# Exploring a minibinder interface with ribosomal protein uS10

The target is small ribosomal subunit protein uS10 from Candidatus Tremblaya phenacola.

Target sequence: MNIGVGMLPSMIRIKVKSFNRNLICRFIKQVVNMVVKTGSHLNGPIPLPRKVQKITVLRSPHIDKKARDQLEIRTHKRLLLITHPTINTVELLMRMDIPAELHISVNL

Starting minibinder sequence: EFSYHSSNSLGAQLFRAFAREMRETLRRIMRDPDLSPEEVEARAAEVLELYRRFKRVYERVRRRQQ

Predicted complex (target, then binder):
């Protein structure tokens, strides 16, 4: 039973980022399933620009620019928009187990 | 490096966001000059009941993480 507040936000914005793309995809699948089961509407997933950090490592103790290696660290980002969330959607989302490797930011 | 998992959880962030929205709703109800005291009480009771429902869910999740 909806308690009839009528003041539930019209949108929930969930930003998720991680170094591990597979964990993000699994999380998104779980959220999609919850939204469908509870009758809310989902916009997304919306890929956001990933963050790439480059690290230069010398292969040799001697200073030789030709012997340098570059490593990349990629942070994958997604945005999920849940519109007209129901109370049941909110309760299921609150109960989700989130791996520590995912960083989640929620805005209304 | 250790992060505080309960503060990063979806449940914790969602509960805090909804608590903020419910406080704003209560302020709006109490400031509305067109509402009678009885209407203010009824609407405030509905908001508080929703808050208690989400708080109970959040507290159960937090206990499992302890």
């Amino acid at each position: 039973m909806n308690i009839g507040v009528g003041m539930l936000p019209s949108m929930i914005r969930i930003k998720v980022k991680s170094f591990n793309r597979n964990l993000i995809c699994r999380f998104i699948k779980q959220v999609v399933n919850m939204v469908v089961k509870t009758g809310s509407h989902l916009n997304g997933p919306i890929p956001l620009p990933r963050k790439v950090q480059k690290i230069t490592v010398l292969r040799s103790p001697h200073i030789d620019k030709k012997a340098r290696d570059q490593l990349e660290i990629r942070t994958h980002k997604r945005l999920l928009l849940i519109t007209h969330p129901t109370i049941n959607t909110v309760e299921l989302l609150m109960r989700m187990d989130i791996p520590a490797e995912l960083h989640i930011s929620v805005n209304l | 490096e250790f992060s505080y998992h309960s503060s990063n959880s979806l449940g914790a962030q969602l509960f805090r966001a909804f608590a903020r929205e419910m406080r704003e709703t209560l302020r709006r109800i109490m400031r509305d000059p067109d509402l009678s005291p009885e209407e203010v009480e009824a609407r405030a009771a509905e908001v508080l009941e929703l808050y208690r429902r989400f708080k109970r869910v959040y507290e159960r999740v937090r206990r499992r993480q302890q």

Every structure and outcome described here is a computed prediction, not a measurement of binding.

## Round 1: L14F and L50V

Binder Leu14, in the first helix, rests against target Ile12, Leu93, Met94 and Val106. Binder Leu50, in the second, touches target Ile3. What happens when L14F enlarges one and L50V shrinks the other?

Result: The modelled interface deteriorates, and the starting design remains the parent sequence. No reliable pose emerges, so the contacts cannot explain the loss.

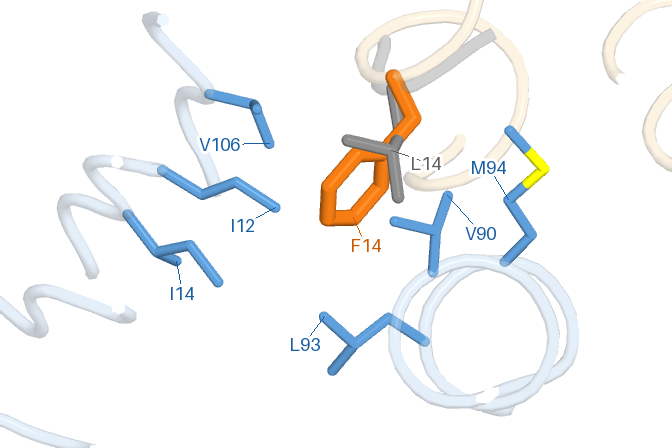
L14F is shown with target Ile12, Leu93, Met94 and Val106, with the old side chain gray, the new one orange and target residues blue. In every panel, a dashed line is a polar contact in that particular model; some don't hold up in repeat predictions, and the text doesn't count them.

## Round 2: E21A and R53V

Binder Glu21 touches target Leu108, while binder Arg53 meets target Ile87 and forms a salt bridge with Glu91. How does the design respond to E21A and R53V, which remove both charges?

Result: The pair is predicted to be harmless but brings no gain, so it is not kept. Ala21 still reaches target Leu108, while Val53 has no lasting contact. The salt bridge seems dispensable here.

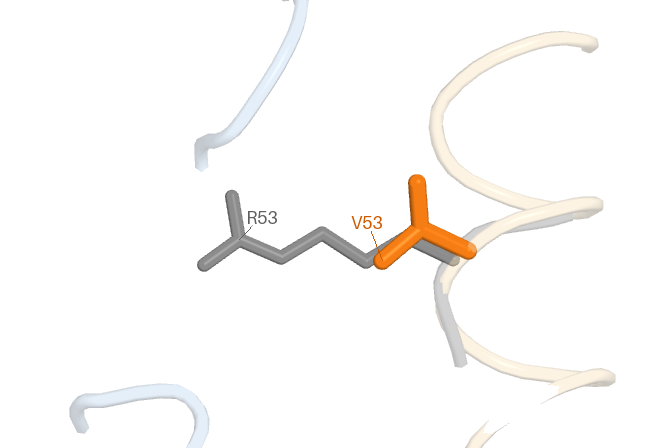
R53V is shown with the old binder laid onto the new pose and no target residue near enough to draw.

## Round 3: A17V and R53P

Binder Ala17 lies against target Leu108. What follows when A17V enlarges it and R53P replaces the arginine contacting target Ile87 and Glu91?

Result: Predicted binding is about the same, and the parent sequence stays. Val17 adds a contact with target Val106, while Pro53 loses hold of the target. Proline usually strains a helix, so a gain and a loss may be cancelling.

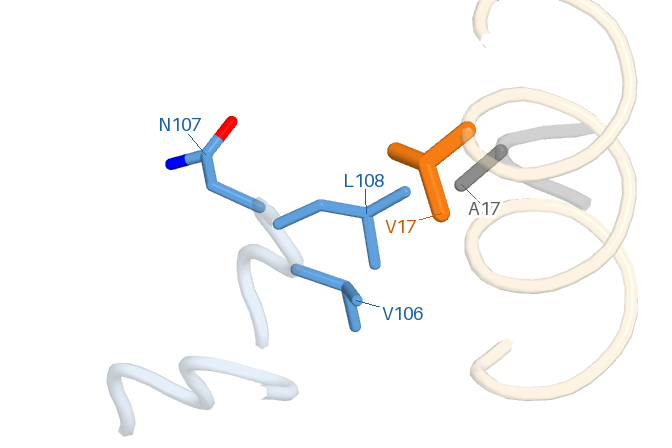
A17V is shown with target Val106, Asn107 and Leu108.

## Round 4: R53S and Y58T

In the binder's second helix, Arg53 pairs with target Glu91 and Tyr58 leans on target Met94. What is the effect of the smaller, polar side chains of R53S and Y58T?

Result: The variant is predicted to bind more weakly and is dropped. Its pose is too uncertain to interpret. Since other Arg53 replacements are tolerated, suspicion falls on Y58T, though it is not tested alone.

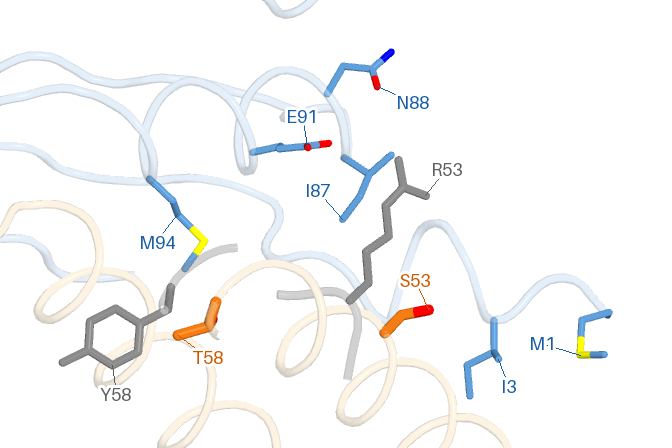
R53S and Y58T are shown with target Ile87, Asn88, Glu91 and Met94.

## Round 5: A17L and F18D

Binder Ala17 touches target Leu108, and binder Phe18 sits among target Leu8, Pro9, Ile12 and Val90. How do A17L and F18D fare together?

Result: These substitutions are predicted to diminish binding and are discarded. No dependable pose is found. Burying aspartate's charge among nonpolar residues is a plausible cost, but the larger Leu17 may also contribute.

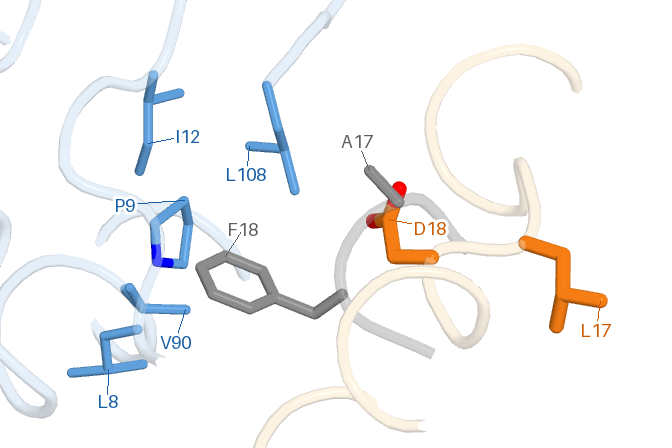
F18D and A17L are shown on the earlier design's pose, with target Leu8, Pro9, Ile12, Val90 and Leu108.

## Round 6: E49D

Binder Glu49, in the second helix, touches target Ile3. What does E49D do by keeping the charge on a shorter side chain?

Result: The modelled interface is essentially as good as before, and the parent sequence is retained. Asp49 makes no persistent target contact, suggesting that the contact with Ile3 contributes little.

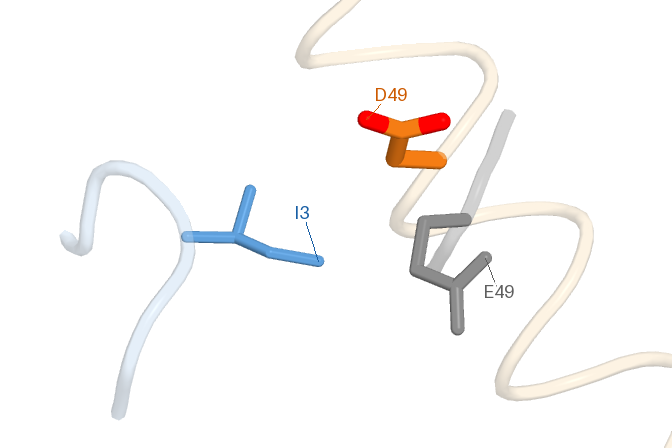
E49D is shown with target Ile3.

## Round 7: G11A and V57T

Binder Gly11, in the first helix, only grazes target Met94. Binder Val57, in the second, rests against target Glu91. What comes of adding a methyl group with G11A and a hydroxyl with V57T?

Result: The modelled interface improves greatly, and this variant becomes the parent sequence. Ala11 now nestles against target Met94, while Thr57 hydrogen-bonds to Glu91 and also touches Met94. Alanine favors helices more than glycine does, and threonine gives the target's carboxylate a polar partner. Either or both could account for the gain.

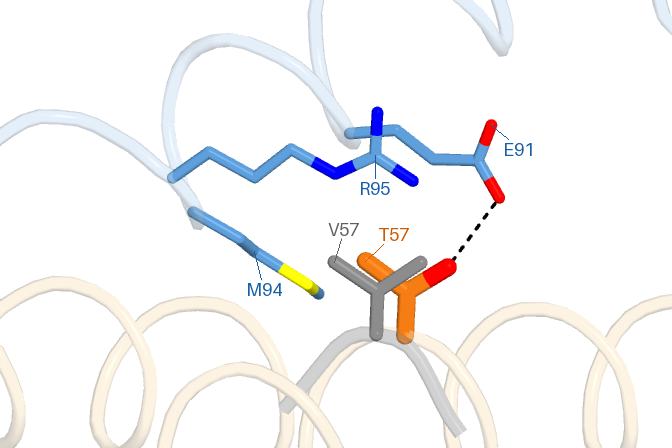
V57T is shown with target Glu91, Met94 and Arg95.

## Round 8: Q13I and L50F

Binder Gln13 hydrogen-bonds to the backbone of target Ile104 and Val106, in a strand. Binder Leu50 now touches target Leu8 and Ile87. Where do Q13I and L50F take the design?

Result: It is predicted to bind far more weakly, so neither substitution is kept. The pose shifts, and Phe50 meets target Met7 instead. Ile13 still touches the strand, but its side chain cannot form hydrogen bonds, a likely part of the loss.

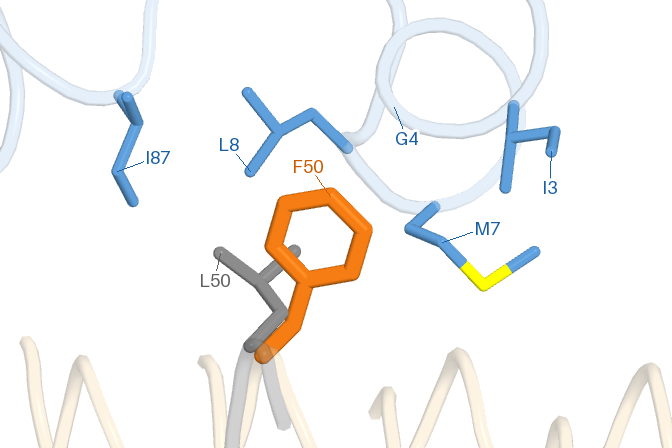
L50F is shown with target Met7, Leu8 and Ile87.

## Round 9: E21Y

Binder Glu21, in the first helix, now has only a marginal contact with target Leu108. What changes when E21Y puts an aromatic ring there?

Result: The substitution is predicted to boost binding and joins the parent sequence. Tyr21 lies along target loop residues Met7, Leu8 and Pro9, and hydrogen-bonds to the backbone of Gly6. Its broad ring probably suits this nonpolar stretch better than a carboxylate does.

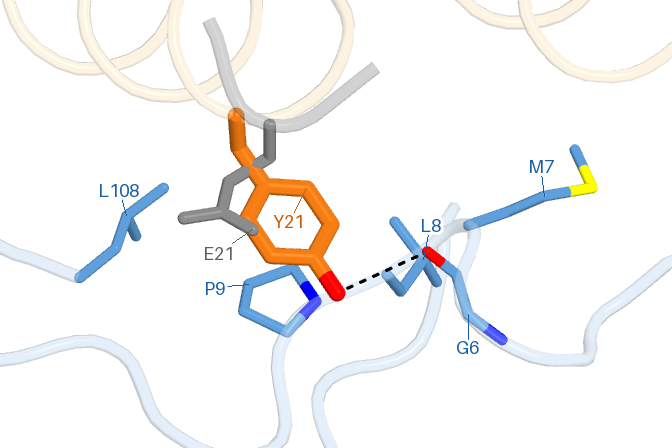
E21Y is shown with target Gly6, Met7, Leu8, Pro9 and Leu108.

## Round 10: Y21F and L50F

Binder Tyr21 hydrogen-bonds to target Gly6, and binder Leu50 contacts target Met7, Leu8 and Ile87. What if Y21F and L50F make both phenylalanine?

Result: The combination is predicted to be harmful and is set aside. Phe21 keeps the loop packing without the hydrogen bond. Phe50 loses target Leu8, and binder Phe54 loses target Met94. A poor fit at position 50 is plausible, but the substitutions cannot be separated here.

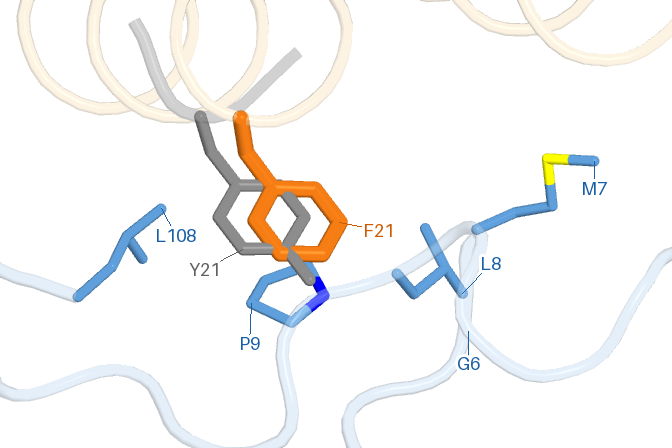
Y21F is shown with target Gly6, Met7, Leu8 and Pro9.

## Round 11: F18M and Y21K

Binder Phe18 touches target Leu8, Pro9, Ile12, Val90 and Leu108, while binder Tyr21 covers the Gly6 to Pro9 loop. How does exchanging both rings for flexible chains, through F18M and Y21K, turn out?

Result: Predicted binding barely changes, and the parent sequence stands. Met18 keeps these partners except Leu8, and Lys21 lies along target Met7, Leu8 and Pro9 without bonding to Gly6. Nonpolar coverage seems to matter more than the rings or that hydrogen bond.

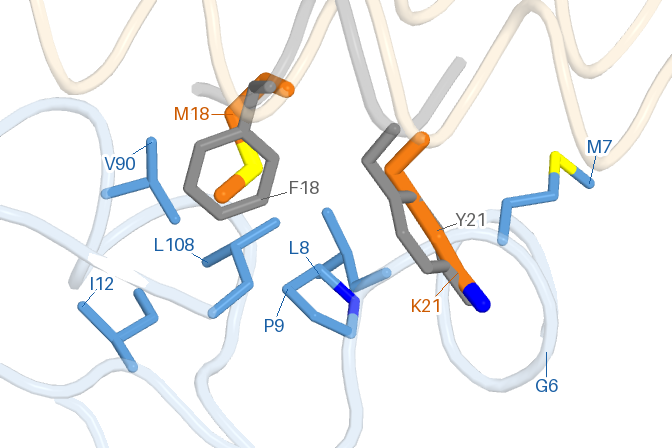
F18M and Y21K are shown with target Met7, Leu8, Pro9, Ile12 and Val90.

## Round 12: E38R

Binder Glu38, in the second helix, has no consistent contact with the target. What does reversing its charge with E38R do?

Result: The substitution is predicted to be harmless, without benefit, and is not adopted. Arg38 also stays clear of the target, which probably explains the indifference.

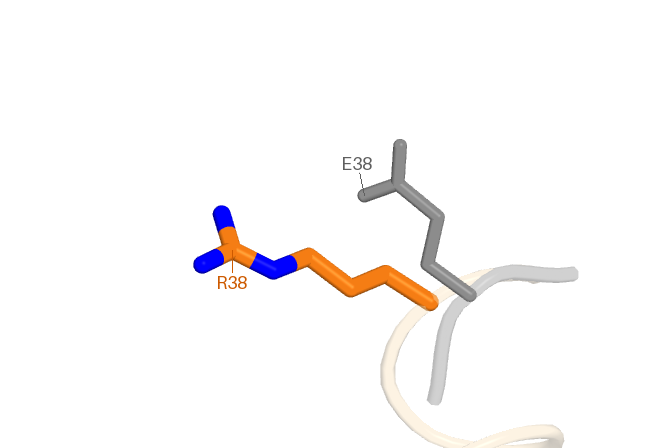
E38R is shown with no target residue within drawing range.

## Round 13: F18R and L50Q

Binder Phe18 and Leu50 both touch target Leu8, with Phe18 also reaching Ile12 and Val90, and Leu50 reaching Ile87. How does the interface take the polar substitutions F18R and L50Q?

Result: The modelled interface deteriorates, leaving the parent sequence in place. The pose moves, and both new residues hydrogen-bond to the backbone of target Met7, giving up the contacts just named. The new bonds apparently do not repay the lost hydrophobic packing.

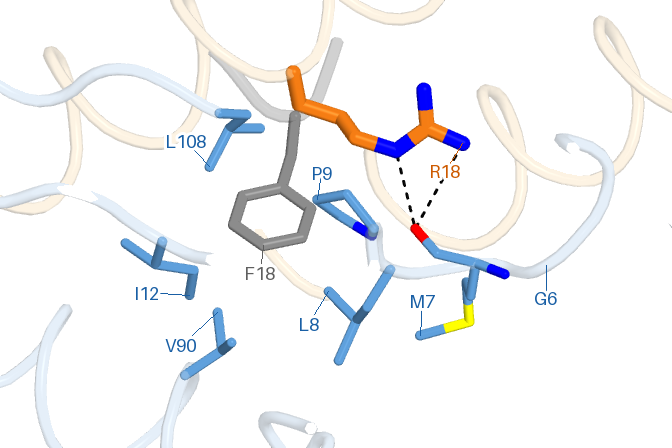
F18R is shown with target Met7, Leu8, Pro9, Ile12, Val90 and Leu108.

## Round 14: L50K

Binder Leu50 sits against target Met7, Leu8 and Ile87. What is the effect of L50K alone?

Result: The variant is predicted to bind more weakly and is not carried forward. Lys50 retains only target Ile87, and binder Phe54 loses target Met94. This isolates a cost at position 50, where leucine's shape and lack of charge probably suit the nonpolar surroundings.

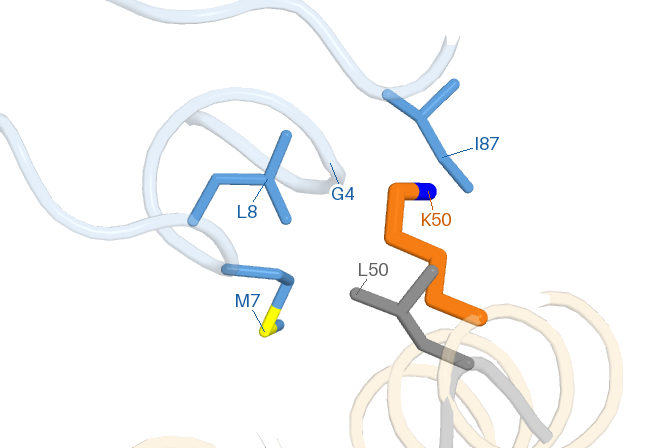
L50K is shown with target Met7, Leu8 and Ile87.

## Round 15: Q13S and L14F

Binder Gln13 bonds to the backbone of target Ile104 and Val106, while binder Leu14 touches target Leu93, Met94 and Val106. What follows from shortening one with Q13S and enlarging the other with L14F?

Result: The pair is predicted to diminish binding sharply and is rejected. Phe14 adds target Ile12, Ile14 and Val90, but Ser13 makes no backbone hydrogen bonds, and binder Thr57 loses packing against target Glu91. Serine is probably too short, and the ring may also disturb the fit.

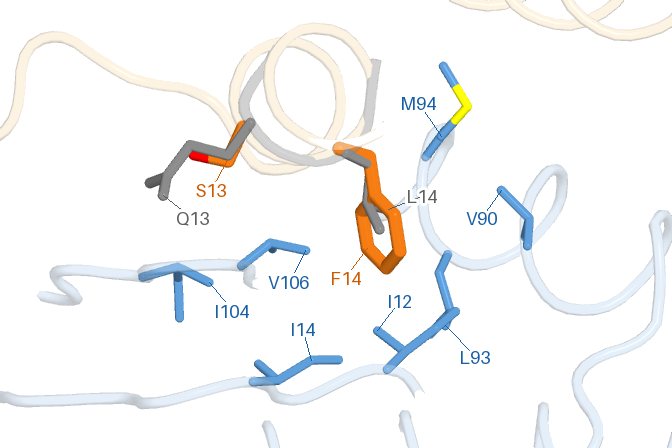
L14F and Q13S are shown with target Ile12, Val90, Leu93, Met94, Ile104 and Val106.

## Round 16: F2I

Binder Phe2 lies in a loop and has no stable target contact. How does F2I affect the design?

Result: Predicted binding stays about level, so the parent sequence is unchanged. Ile2 is likewise unengaged. Binder Tyr4 gains a contact with target His103, apparently of little consequence.

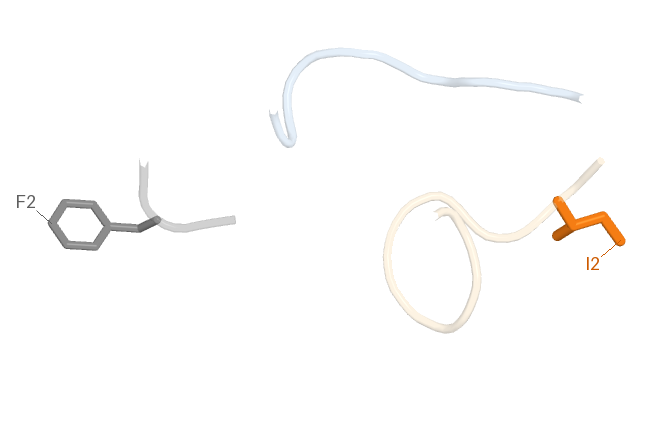
F2I is shown with the old binder superimposed on the new pose and no target residue close enough to appear.

## Round 17: L10N and Q13N

Binder Leu10 fits among target Phe27, Leu93, Ile98 and Ile104, near where binder Gln13 bonds to the target strand. What happens with an asparagine at each, through L10N and Q13N?

Result: The modelled interface deteriorates severely, and both substitutions are discarded. In a shifted pose, Asn10 bonds to the backbone of target Leu93 but keeps only Ile98 as a packing partner. Asn13 has no lasting contact. Shorter reach at position 13 and polarity at position 10 are both plausible causes.

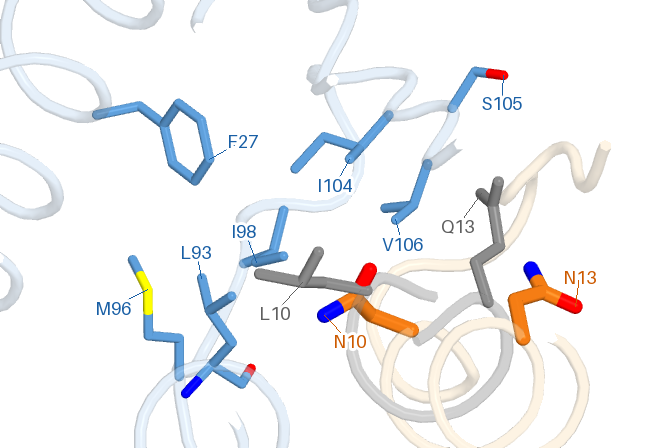
L10N and Q13N are shown with target Phe27, Leu93, Ile98, Ile104 and Val106.

## Round 18: F18M and R60D

Binder Phe18 contacts target Leu8, Pro9, Ile12, Val90 and Leu108. Binder Arg60, in the second helix, sits near the like-charged target Arg95. What do F18M and R60D produce together?

Result: The pair is predicted to be helpful and enters the parent sequence. Asp60 forms a salt bridge with target Arg95, and Met18 keeps Pro9, Ile12 and Val90. Binder Phe15 gains target Met94, while binder Tyr21 loses its hydrogen bond. Turning repulsion into attraction is a likely explanation, especially as F18M brings no net gain in round 11, but R60D is never tested alone.

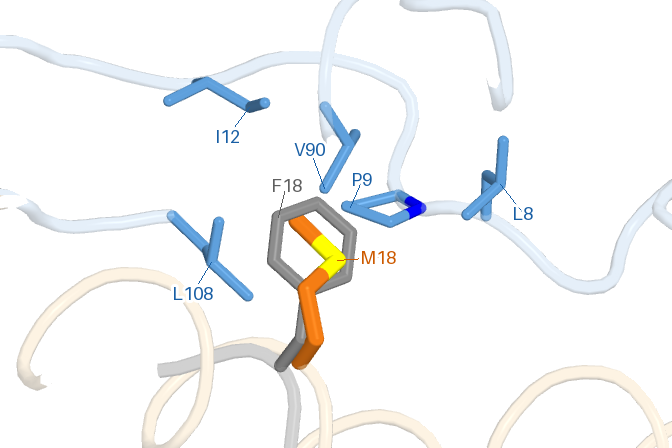
F18M is shown with target Leu8, Pro9, Ile12, Val90 and Leu108.

## The best design

The round 18 variant is the best overall, carrying G11A, F18M, E21Y, V57T and R60D. Its interface is modelled with confidence, and it is predicted to bind far more tightly than the starting design.

Final sequence: EFSYHSSNSLAAQLFRAMARYMRETLRRIMRDPDLSPEEVEARAAEVLELYRRFKRTYEDVRRRQQ

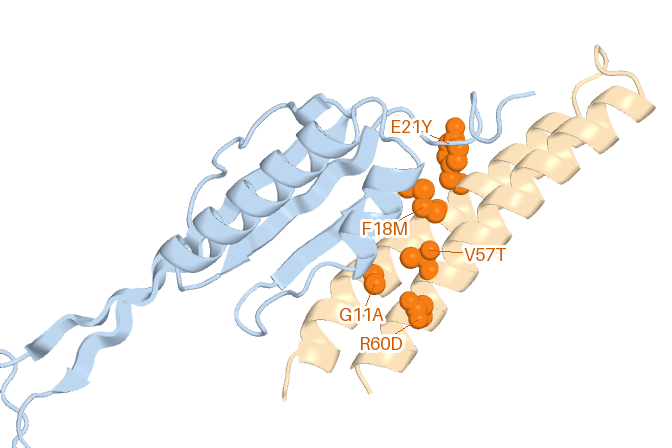
The final complex is shown with the target pale blue, the binder pale orange and side chains that differ from the start as orange spheres.

## What this target wants from a binder

The predictions favor a nonpolar core. Binder Leu10 covers target Ile98 and Ile104, while binder Ala11, Leu14, Phe15 and Phe54 gather around target Met94. Binder position 18 suits methionine or phenylalanine against target Pro9, Ile12 and Val90. Position 21 favors a large side chain, such as tyrosine, along target Met7 to Pro9. At position 50, facing target Met7, Leu8 and Ile87, every variant that replaces leucine fares worse.

They also favor well-placed polar groups. Binder Gln13 reaches the backbone of target Ile104 and Val106, and every variant lacking it is predicted to bind far more weakly, although each carries another substitution. Binder Thr57 offers a hydroxyl to target Glu91, and binder Asp60 offers a negative charge to target Arg95. Binder Arg64 remains near that same arginine, a possible repulsion that is untested.

The predictions argue against charge at binder positions 18 and 50 and, less directly, against asparagine at 10, phenylalanine at 14 or threonine at 58. The substitutions tried at binder positions 2, 38 and 49 make little difference.